# Reshaping a Nanobody Interface, One Replacement at a Time

The target is dTTP/UTP pyrophosphatase from Faecalibaculum.

Target sequence: MELILASQSPRRKQLLEEQGYKADVHPAEIAETISTTMPLDEALERLALDKARAVQPAFPDRTILAADTVVVYGGEILGKPSDDREACDYLMRLSGETHQVKTGVCILTPELEITFTDTTDVHFRVLEDQEILEYTDSGRALDKAGAYGIQDSGFVDRISGSWSNVVGLPMEKVEEVLDYLCRKGCATAV

Starting nanobody, numbered sequentially along the chain: QVQLVESGGGLVQAGGSLRLSCAASGYTISTLDMGWYRQAPGKERELVAGIGPEGGITYYADSVKGRFTISRDNAKNTVYLQMNSLKPEDTAVYYCAASEELFRPMKYWGQGTQVTVSS

Co-folded model of the target and the binder:
């Protein structure tokens, strides 16, 4: 199955390709503002939908996938840190604590608009200052919500939910939707 | 053993709004894939909107996107379809339907409620 991925995330592209989907990257060029006038899950789904709709005119016959991921701790959204100092602050705050990773997903076809949010609880072990500094100095923190990646940090003690959601895309639900669409006549679902 | 009863249909002018309700008994709706379907005279029954278990996944037919909203109220064991900006082509009998599994053929059906949109 070939998809339009409305995201520049190399982690999302890789997740899809590891499961046999061809992901053709075409990022949406819209403001990525999360609404504060609705529940967070709904706001994430709305942003994902807006991204997919922005790309849809160029690919009216294709299946389009868009997503938005945030880290939530203490009622606060921890986005991509603006610099290494903010990255360190995020990691110090998450150390030894539980936070949530939430991803709003939209999958759009010519016939259907499908949205959902996946939430994964993530618990960090207690982190030492030196390992925080080494991680942030390596440059790995700035392109990731919450300043970390599960695949390259070793910070995560346990999760409850979807491991791939913490990477960037909740593949369990994504595959369930794509399998359904393939049963309805997609080009590649054998 | 799921029983579904639709209400809220009627006659409305084009551009108007209606809200359909589907009251369920025999199951807790939070565990069901719930949907609205419609059938116009002489046409096949078609999907309008659906909402997965726990209100997780929502899906809409392209013909109603941006105009219709599906929602659920688990406390009332009820699913709603808010229909805005109605067009004469929305005229149909609207059916509430449910399945125990997401994206499987609907197993339980209501008797339907008529929606008529006049020009």
């Amino acid at each position: 199955m070939e998809l339009i991925l409305a995201s520049q995330s190399p982690r999302r592209k890789q997740l899809l390709e590891e499961q046999g989907y061809k992901a053709d990257v075409h990022p949406a060029e819209i403001a990525e503002t999360i609404s504060t006038t609705m529940p967070l899950d709904e706001a994430l789904e709305r942003l994902a939908l807006d991204k997919a709709r922005a790309v849809q005119p160029a690919f009216p016959d294709r299946t389009i996938l868009a997503a938005d991921t945030v880290v939530v701790y203490g009622g606060e959204i921890l986005g991509k840190p603006s610099d290494d100092r903010e990255a360190c602050d995020y990691l110090m705050r998450l150390s030894g604590e539980t936070h949530q990773v939430k991803t709003g997903v939209c999958i759009l076809t010519p016939e259907l608009e499908i949205t959902f949010t996946d939430t994964t609880d993530v618990h960090f072990r207690v982190l030492e200052d030196q390992e925080i500094l080494e991680y942030t100095d390596s440059g790995r923190a700035l392109d990731k919500a919450g300043a970390y990646g599960i695949q390259d940090s070793g910070f995560v003690d346990r999760i409850s939910g979807s491991w791939s959601n913490v990477v960037g895309l909740p593949m369990e639900k994504v595959e369930e939707v794509l399998d359904y669409l393939c049963r309805k006549g997609c080009a590649t679902a054998v | 053993q799921v029983q579904l009863v639709e209400s809220g249909g009627g006659l409305v002018q084009a551009g108007g709004s209606l809200r359909l309700s589907c009251a369920a008994s025999g199951y807790t709706i939070s565990t069901l894939d719930m949907g609205w379907y419609r059938q116009a005279p002489g046409k096949e029954r078609e999907l309008v909107a659906g909402i997965g278990p726990e209100g997780g996944i929502t899906y809409y037919a392209d013909s109603v996107k941006g105009r219709f909203t599906i929602s659920r109220d688990n406390a009332k064991n009820t699913v709603y379809l808010q229909m805005n900006s109605l067009k004469p082509e929305d005229t149909a009998v609207y059916y509430c339907a449910a399945s125990e599994e997401l994206f499987r053929p609907m197993k339980y059906w209501g008797q339907g409620t008529q929606v008529t949109v006049s020009s």

Every structure and every effect on binding described here is computed, read from a structure prediction model's scoring of the interface, and none is measured.

## Ile57Phe

Q: The starting design is the first baseline. Its Ile57, in CDR2, packs against the target's Phe116. What happens when a flat aromatic ring takes the place of this branched aliphatic side chain?

A: Predicted affinity decreases by a large margin, and the starting design remains the baseline. The model finds no placement it trusts for this mutant, so there are no new contacts to interpret. Phe is bulkier than Ile, and the surroundings may not accommodate it while the neighbouring residues stay as they are; that is an inference.

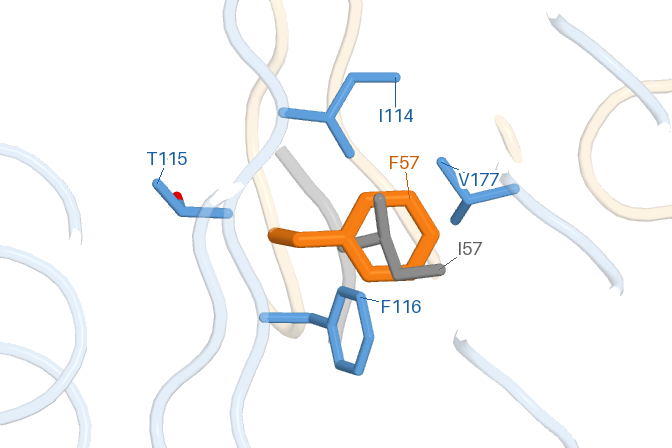
Close-up of Ile57Phe, with the old side chain in gray, the new one in orange, and the target's Ile114, Thr115, Phe116 and Val177 in blue. These views use one predicted model apiece and draw its polar contacts as dashes; some don't hold up in repeat predictions, and the text doesn't count them.

## Ile57Phe with Phe103Leu

Q: This mutant combines the Phe at position 57 with a second replacement in CDR3. In the baseline, Ile57 packs against the target's Phe116, while Phe103 lies against Val177 and Tyr180 and its backbone hydrogen-bonds to Arg183. How does the pair fare?

A: The mutant is far less likely to bind, by the model, and the baseline is unchanged. Again the predicted placement is too uncertain to show what either new side chain touches. Since Ile57Phe alone already brings a large loss, this result cannot tell us what Leu103 contributes.

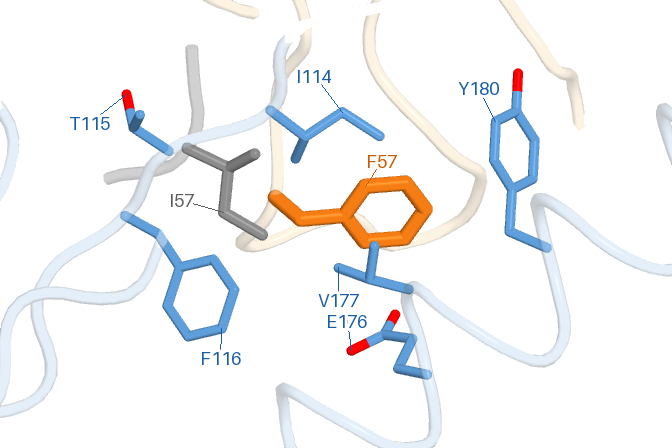
Close-up of Ile57Phe in the double mutant, with the target's Ile114, Thr115, Phe116, Glu176, Val177 and Tyr180.

## Ile57Phe with Tyr59Met

Q: Here Phe57 comes with a different partner, also in CDR2. In the baseline, Ile57 packs against Phe116 of the target and Tyr59 against Ile114. What does the model make of swapping both?

A: The modelled interface improves, and both replacements are carried into the new baseline. Phe57 makes only light contact with Ile114, Thr115 and Phe116, but Met59 reaches both Ile114 and Tyr180. Elsewhere, the binder's Lys65 now packs along the target's Arg53. Met is flexible and nonpolar, which may help it settle between these two residues, though the gain belongs to the pair and cannot be assigned to either member.

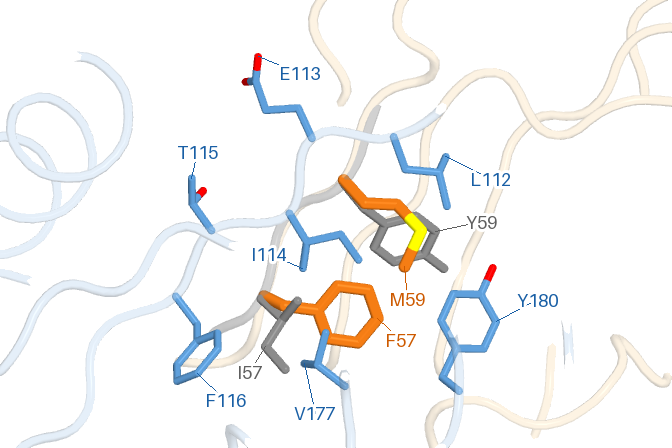
Close-up of Ile57Phe and Tyr59Met, with the target's Leu112, Glu113, Ile114, Thr115, Phe116, Val177 and Tyr180.

## Met59Lys

Q: Met59 of the new baseline packs against the target's Ile114 and Tyr180. Lys is also long and flexible, but it ends in a positive charge. Can it do the same job?

A: Computed binding goes down steeply, so Met59 stays. The model offers no reliable pose from which to read contacts for Lys59. A likely reason is that a charged group is poorly suited to a spot where Met rests against the nonpolar Ile114.

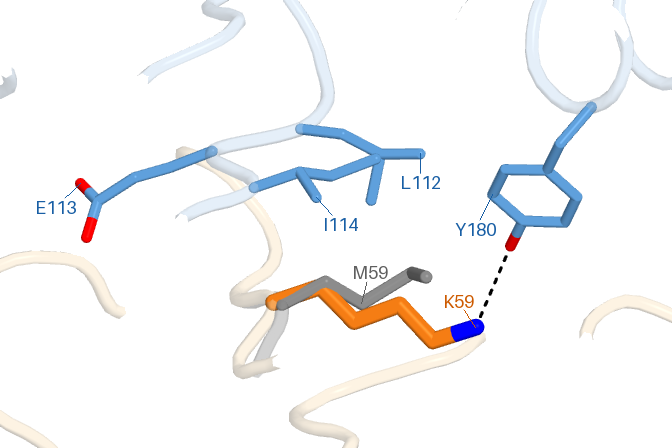
Close-up of Met59Lys, with the target's Leu112, Glu113, Ile114 and Tyr180.

## Phe57Ser with Arg104Glu

Q: This mutant changes both loops. Phe57, in CDR2, lightly touches the target's Ile114, Thr115 and Phe116; Arg104, in CDR3, sits near Arg183, a residue of the same charge. What follows from a small polar side chain at 57 and a negative one at 104?

A: The pair is predicted to weaken binding greatly, and neither replacement is kept. No dependable pose emerges, so the contacts of Ser57 and Glu104 remain unknown. Losing the large nonpolar ring at 57 may well matter, but this mutant does not separate the two changes.

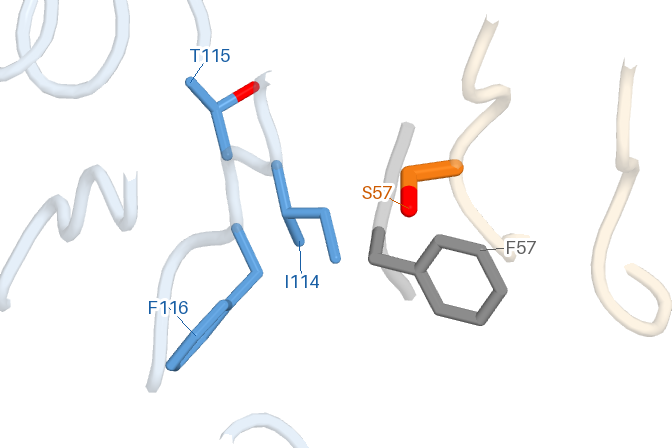
Close-up of Phe57Ser in the double mutant, with the target's Ile114, Thr115 and Phe116.

## Gly56Arg

Q: Gly56, in CDR2, has no side chain and only grazes the target's Phe116. Arg is long and positively charged. What does it find there?

A: It finds acidic partners, yet predicted affinity decreases, and Gly56 is retained. Arg56 lies against the target's Glu42 and forms a salt bridge with Glu45. The opposite charges explain that attraction, but the contacts do not show why the interface as a whole scores lower. A new salt bridge is evidently no guarantee of a better prediction.

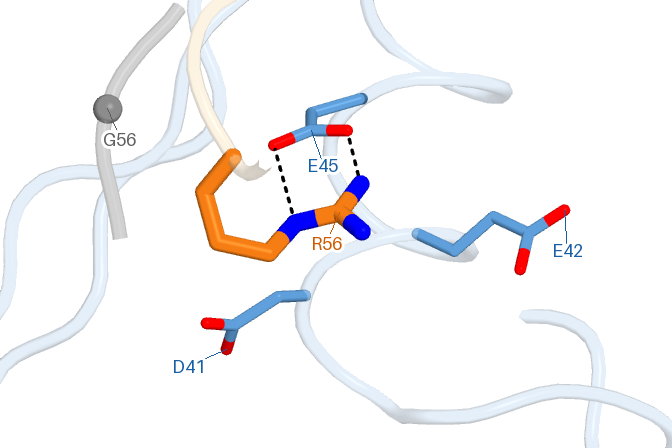
Close-up of Gly56Arg, with the old binder laid onto the new pose and the target's Asp41, Glu42 and Glu45.

## Thr58Ile

Q: Thr58 sits in the middle of CDR2, where its backbone pairs with the backbone of the target's Thr115 through hydrogen bonding. What changes if the polar side chain becomes a larger, purely nonpolar one?

A: This mutant is more likely to bind, by the model, and Ile58 joins Phe57 and Met59 in the baseline. The backbone hydrogen bonding with Thr115 is still there, as it can be when only the side chain changes. The listed contacts therefore do not account for the gain; the greater nonpolar bulk of Ile is a plausible contributor.

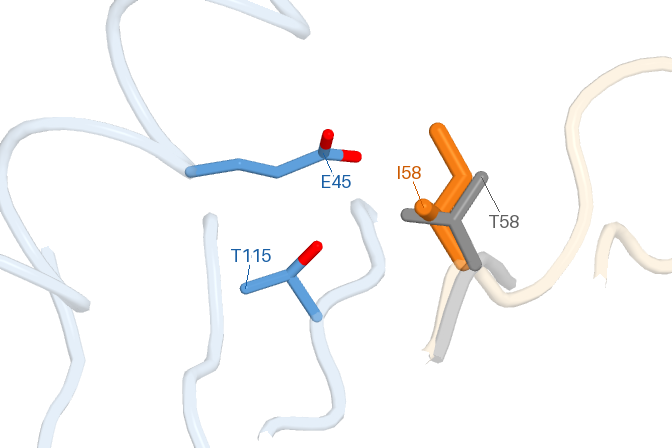
Close-up of Thr58Ile, with the target's Glu45 and Thr115.

## Met59Tyr

Q: Tyr is the residue the starting design has at position 59. The baseline now holds Met there, packed against the target's Ile114 and Tyr180, with Phe57 and Ile58 beside it. How does Tyr perform in this new setting?

A: The modelled interface deteriorates badly, and Met59 is kept. Tyr59 still packs against Ile114, but its contact with Tyr180 is gone, which may be part of the cost. The earlier Ile57Phe mutant also places Phe57 next to Tyr59, and it too fares far worse than its baseline.

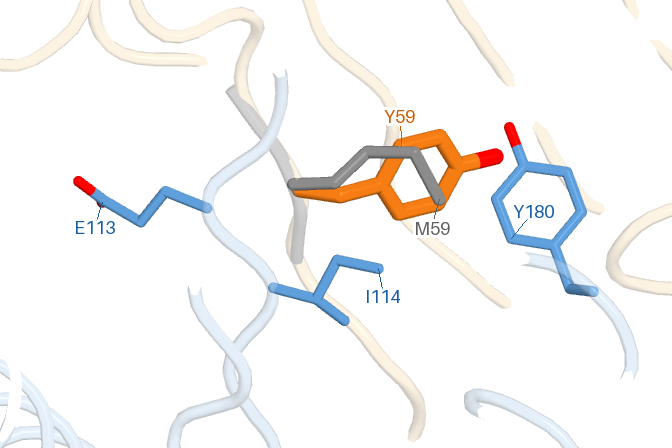
Close-up of Met59Tyr, with the target's Glu113, Ile114 and Tyr180.

## Gly56Leu

Q: Gly56 now brushes against the target's Thr115 and Phe116. Arg has been tried here; Leu is uncharged, nonpolar and more compact. Does it suit the position?

A: Computed binding drops heavily, and Gly56 stays in the baseline. The model reaches no trustworthy placement, so Leu56 has no readable contacts. With both Arg and Leu scoring below Gly, a reasonable inference is that this position has little room for a side chain.

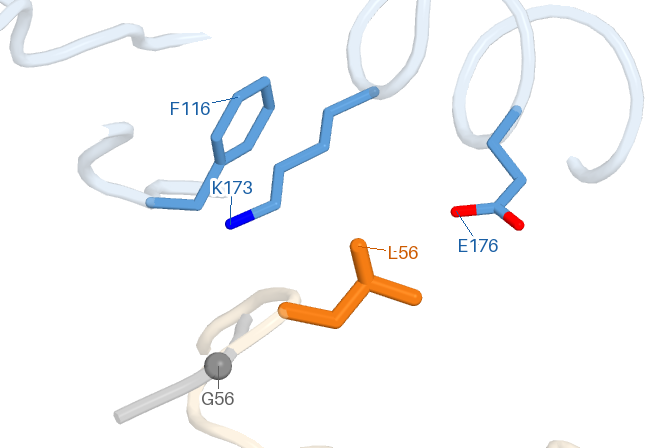
Close-up of Gly56Leu, with the target's Phe116, Lys173 and Glu176.

## Ile58Ser

Q: Ile58 keeps the backbone hydrogen bonding with the target's Thr115. Ser is small and polar. What happens if only the side chain's bulk and nonpolar character are removed?

A: The replacement is predicted to weaken binding, and Ile58 is retained. The backbone pairing with Thr115 survives, but the neighbouring Phe57 loses its packing against the target's Phe116, Lys173 and Val177. Ile may help hold this part of CDR2 in a favourable arrangement, which would also agree with its advantage over Thr.

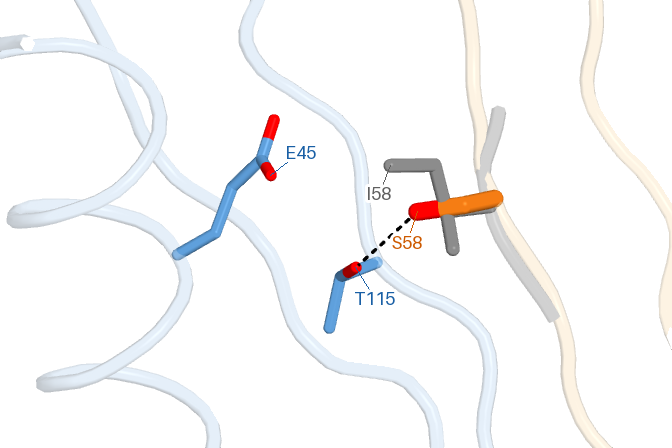
Close-up of Ile58Ser, with the target's Glu45 and Thr115.

## Phe57Asp

Q: In the current baseline Phe57 is well engaged, packing against the target's Ile114, Phe116, Lys173 and Val177. Asp is small and negatively charged, with the positive Lys173 nearby. Which matters more, the charge or the ring?

A: Predicted affinity falls a long way, so Phe57 remains. No confident arrangement is available to show whether Asp57 ever meets Lys173. The probable cause is the loss of a large nonpolar surface in a largely nonpolar setting, with a charge put in its place.

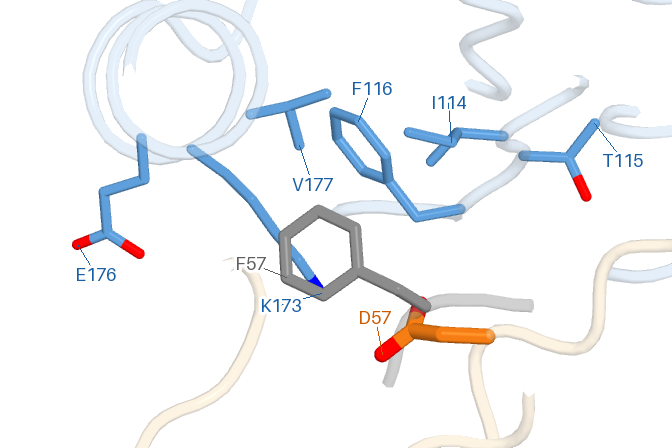
Close-up of Phe57Asp, with the target's Ile114, Thr115, Phe116, Lys173, Glu176 and Val177.

## Phe57Tyr

Q: Tyr keeps the aromatic ring of Phe57 and adds a polar hydroxyl. The old side chain packs against the target's Ile114, Phe116, Lys173 and Val177. What does the hydroxyl do to the prediction?

A: Computed binding goes up, and Tyr57 enters the baseline alongside Ile58 and Met59. The contact list is actually shorter: Tyr57 packs against Ile114 alone, while Met59 adds a contact with the target's Leu112. These contacts do not clearly explain the gain. What can be said is that an aromatic ring is preserved and a polar group is tolerated on it.

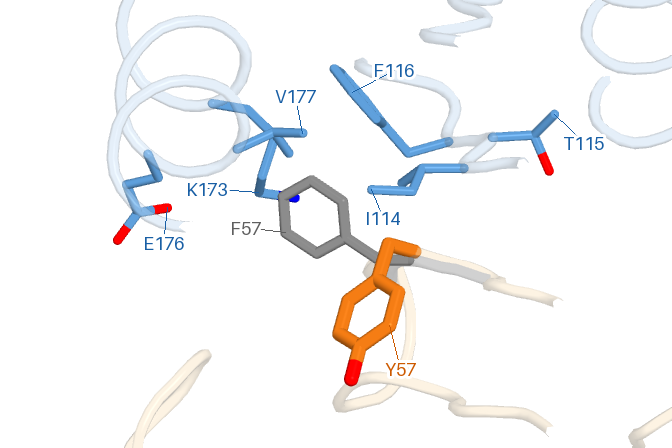
Close-up of Phe57Tyr, with the target's Ile114, Thr115, Phe116, Lys173, Glu176 and Val177.

## Arg104Glu

Q: Arg104, in CDR3, lies near the target's Arg183, and both are positive. Glu reverses the binder's charge, and this time it is tested alone. Does the reversal pay?

A: The prediction is essentially level, so the baseline keeps Arg104. Glu104 makes no lasting contact with the target, which suggests that the opposite charge gains no firm hold on Arg183. In this setting, then, Glu104 costs little, making Ser57 the likelier source of the loss in the earlier double mutant, although that baseline was different.

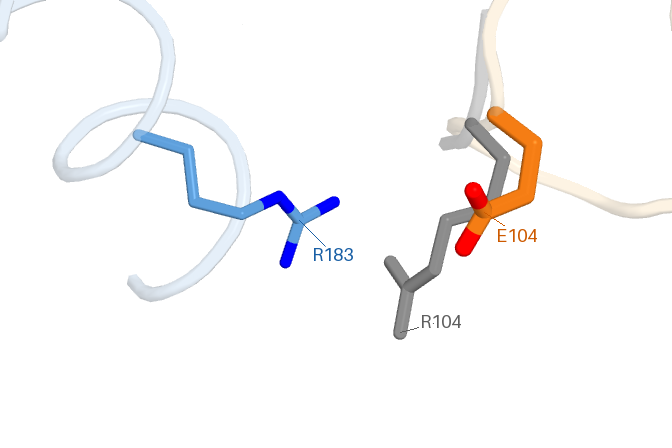
Close-up of Arg104Glu, with the target's Arg183.

## Arg104Phe

Q: The same Arg104, with its like-charged neighbour Arg183, now gives way to a large, uncharged aromatic residue. Can a ring find something to hold?

A: The modelled interface barely changes, and Arg104 stays. Phe104 has no stable contact with the target either. Removing the like charge brings no visible benefit, perhaps because the side chain here contributes little in either form.

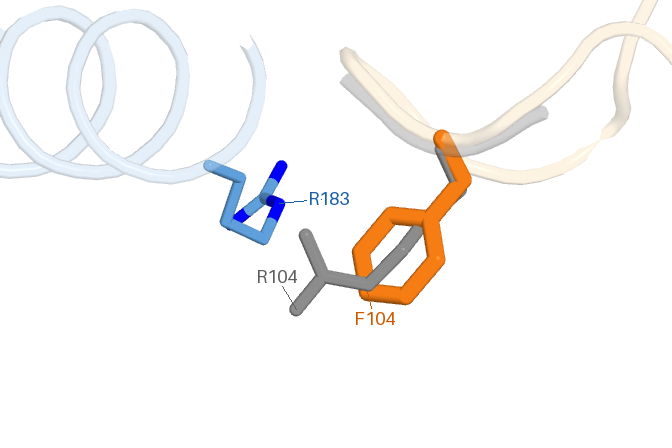
Close-up of Arg104Phe, with the target's Arg183.

## Tyr57Glu

Q: Tyr57 packs against the target's Ile114. Glu is longer than the Asp tried earlier at this position, but carries the same negative charge. Does the extra reach help?

A: The mutant is much less likely to bind, by the model, and Tyr57 is kept. Its pose is too uncertain to supply contacts. As with Asp, the likely problem is a charge where an aromatic surface is favoured.

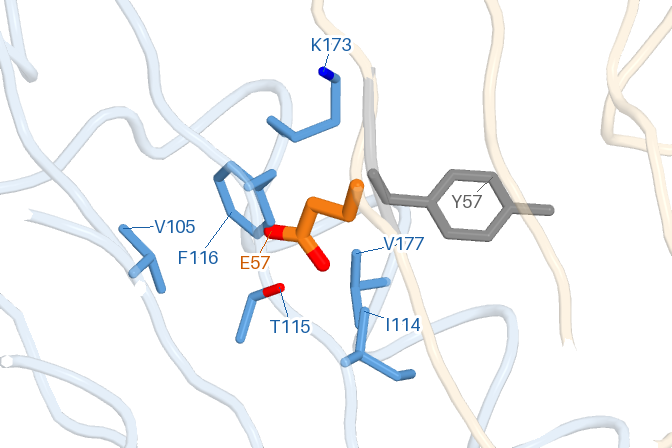
Close-up of Tyr57Glu, with the variant laid onto the earlier design's pose and the target's Val105, Ile114, Thr115, Phe116, Lys173 and Val177.

## Phe103Gln

Q: Phe103 is the main CDR3 contact, packing against the target's Glu176, Val177 and Tyr180 while its backbone hydrogen-bonds to Arg183. What if a polar, uncharged side chain takes over?

A: Predicted affinity decreases drastically, and Phe103 remains. The model gives no firm pose, so the fate of each contact is unknown. Gln probably cannot replace the nonpolar packing that Phe provides against Val177 and Tyr180.

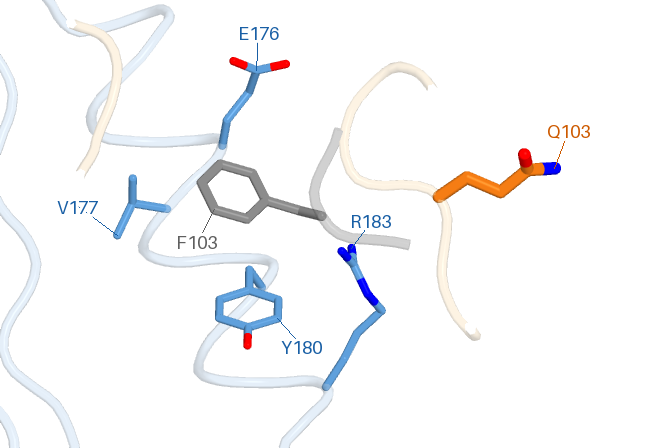
Close-up of Phe103Gln, with the variant laid onto the earlier design's pose and the target's Glu176, Val177, Tyr180 and Arg183.

## Phe103Met

Q: Met is nonpolar like Phe but has a flexible chain instead of a ring. Can it cover the same ground against Glu176, Val177 and Tyr180, with the backbone still bonded to Arg183?

A: Computed binding holds about steady, and the baseline keeps Phe103. Met103 packs against the same three target residues, though the backbone hydrogen bond to Arg183 no longer appears, nor does Tyr57's packing against Ile114. Nonpolar bulk seems to be what matters most here, with a ring not strictly required.

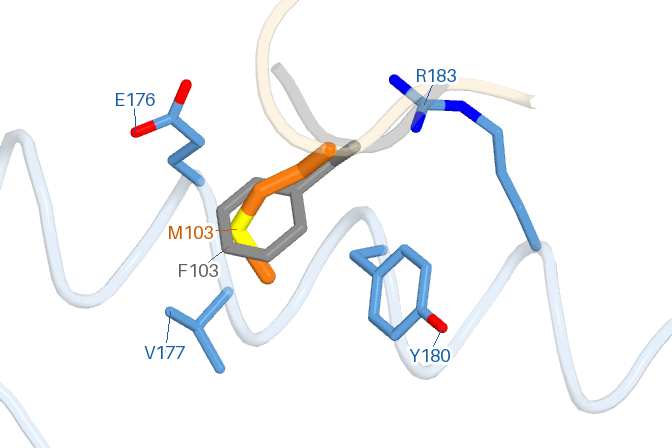
Close-up of Phe103Met, with the target's Glu176, Val177, Tyr180 and Arg183.

## Arg104Val

Q: Val is small, nonpolar and uncharged. What does it do in place of Arg104, beside the target's Arg183?

A: The prediction is again nearly unchanged, and Arg104 stays. Val104 holds no steady contact with the target, and Tyr57's packing against Ile114 drops out as well. The score hardly responds, in keeping with the other replacements at this position.

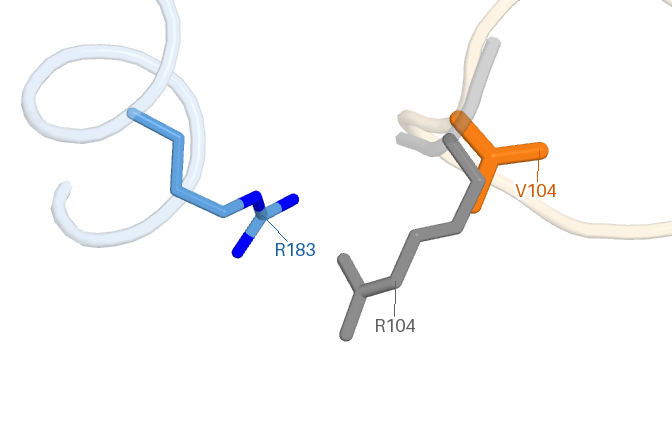
Close-up of Arg104Val, with the target's Arg183.

## The Best Design

The best design is the last baseline, which differs from the start by Ile57Tyr, Thr58Ile and Tyr59Met. It is predicted to bind far more strongly than the starting design, and the model is confident in its interface.

Final sequence: QVQLVESGGGLVQAGGSLRLSCAASGYTISTLDMGWYRQAPGKERELVAGIGPEGGYIMYADSVKGRFTISRDNAKNTVYLQMNSLKPEDTAVYYCAASEELFRPMKYWGQGTQVTVSS

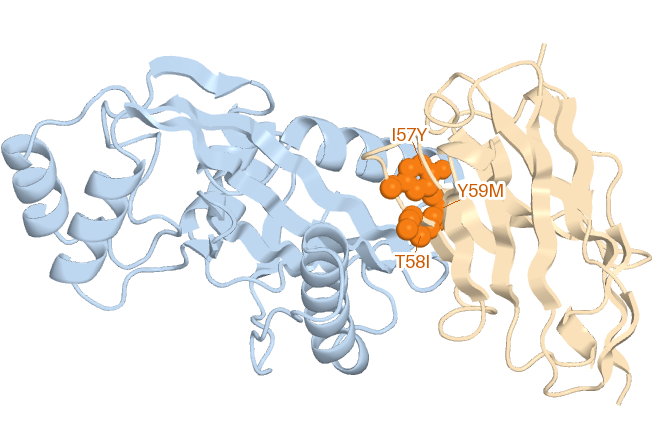
The whole final complex, with the target in pale blue, the binder in pale orange, and the side chains that differ from the start as orange spheres.

## What This Target Wants from a Binder

The predictions favor a CDR2 that lies along the target's 112 to 116 stretch with nonpolar and aromatic side chains. Position 57 wants an aromatic ring, Tyr ahead of Phe, provided Met sits at 59; Phe57 beside Tyr59 does poorly both times it appears. Asp and Glu at 57 are best avoided, and probably Ser, though Ser was tried only together with another change. Position 58 favors Ile over Thr or Ser, while its backbone pairs with Thr115. Position 59 favors Met, which reaches Leu112, Ile114 and Tyr180, over Lys or Tyr in these settings. Position 56 is best left as Gly.

In CDR3, position 103 needs nonpolar bulk against Val177 and Tyr180: Phe and Met score alike, and Gln does not serve. Leu remains unresolved, having been tested only beside a harmful change. Position 104 is permissive, so it offers little to gain from the residues tried.

Just after CDR2, the backbones of Tyr60 and Asp62 pair with the target's Glu113 and Glu111, and Lys65 packs along Arg53 despite their like charges. None of these three was varied, so their importance is presumed from contacts alone. The broader lesson is to protect the nonpolar core of the interface first, and to treat an added charge or salt bridge at its edge with caution.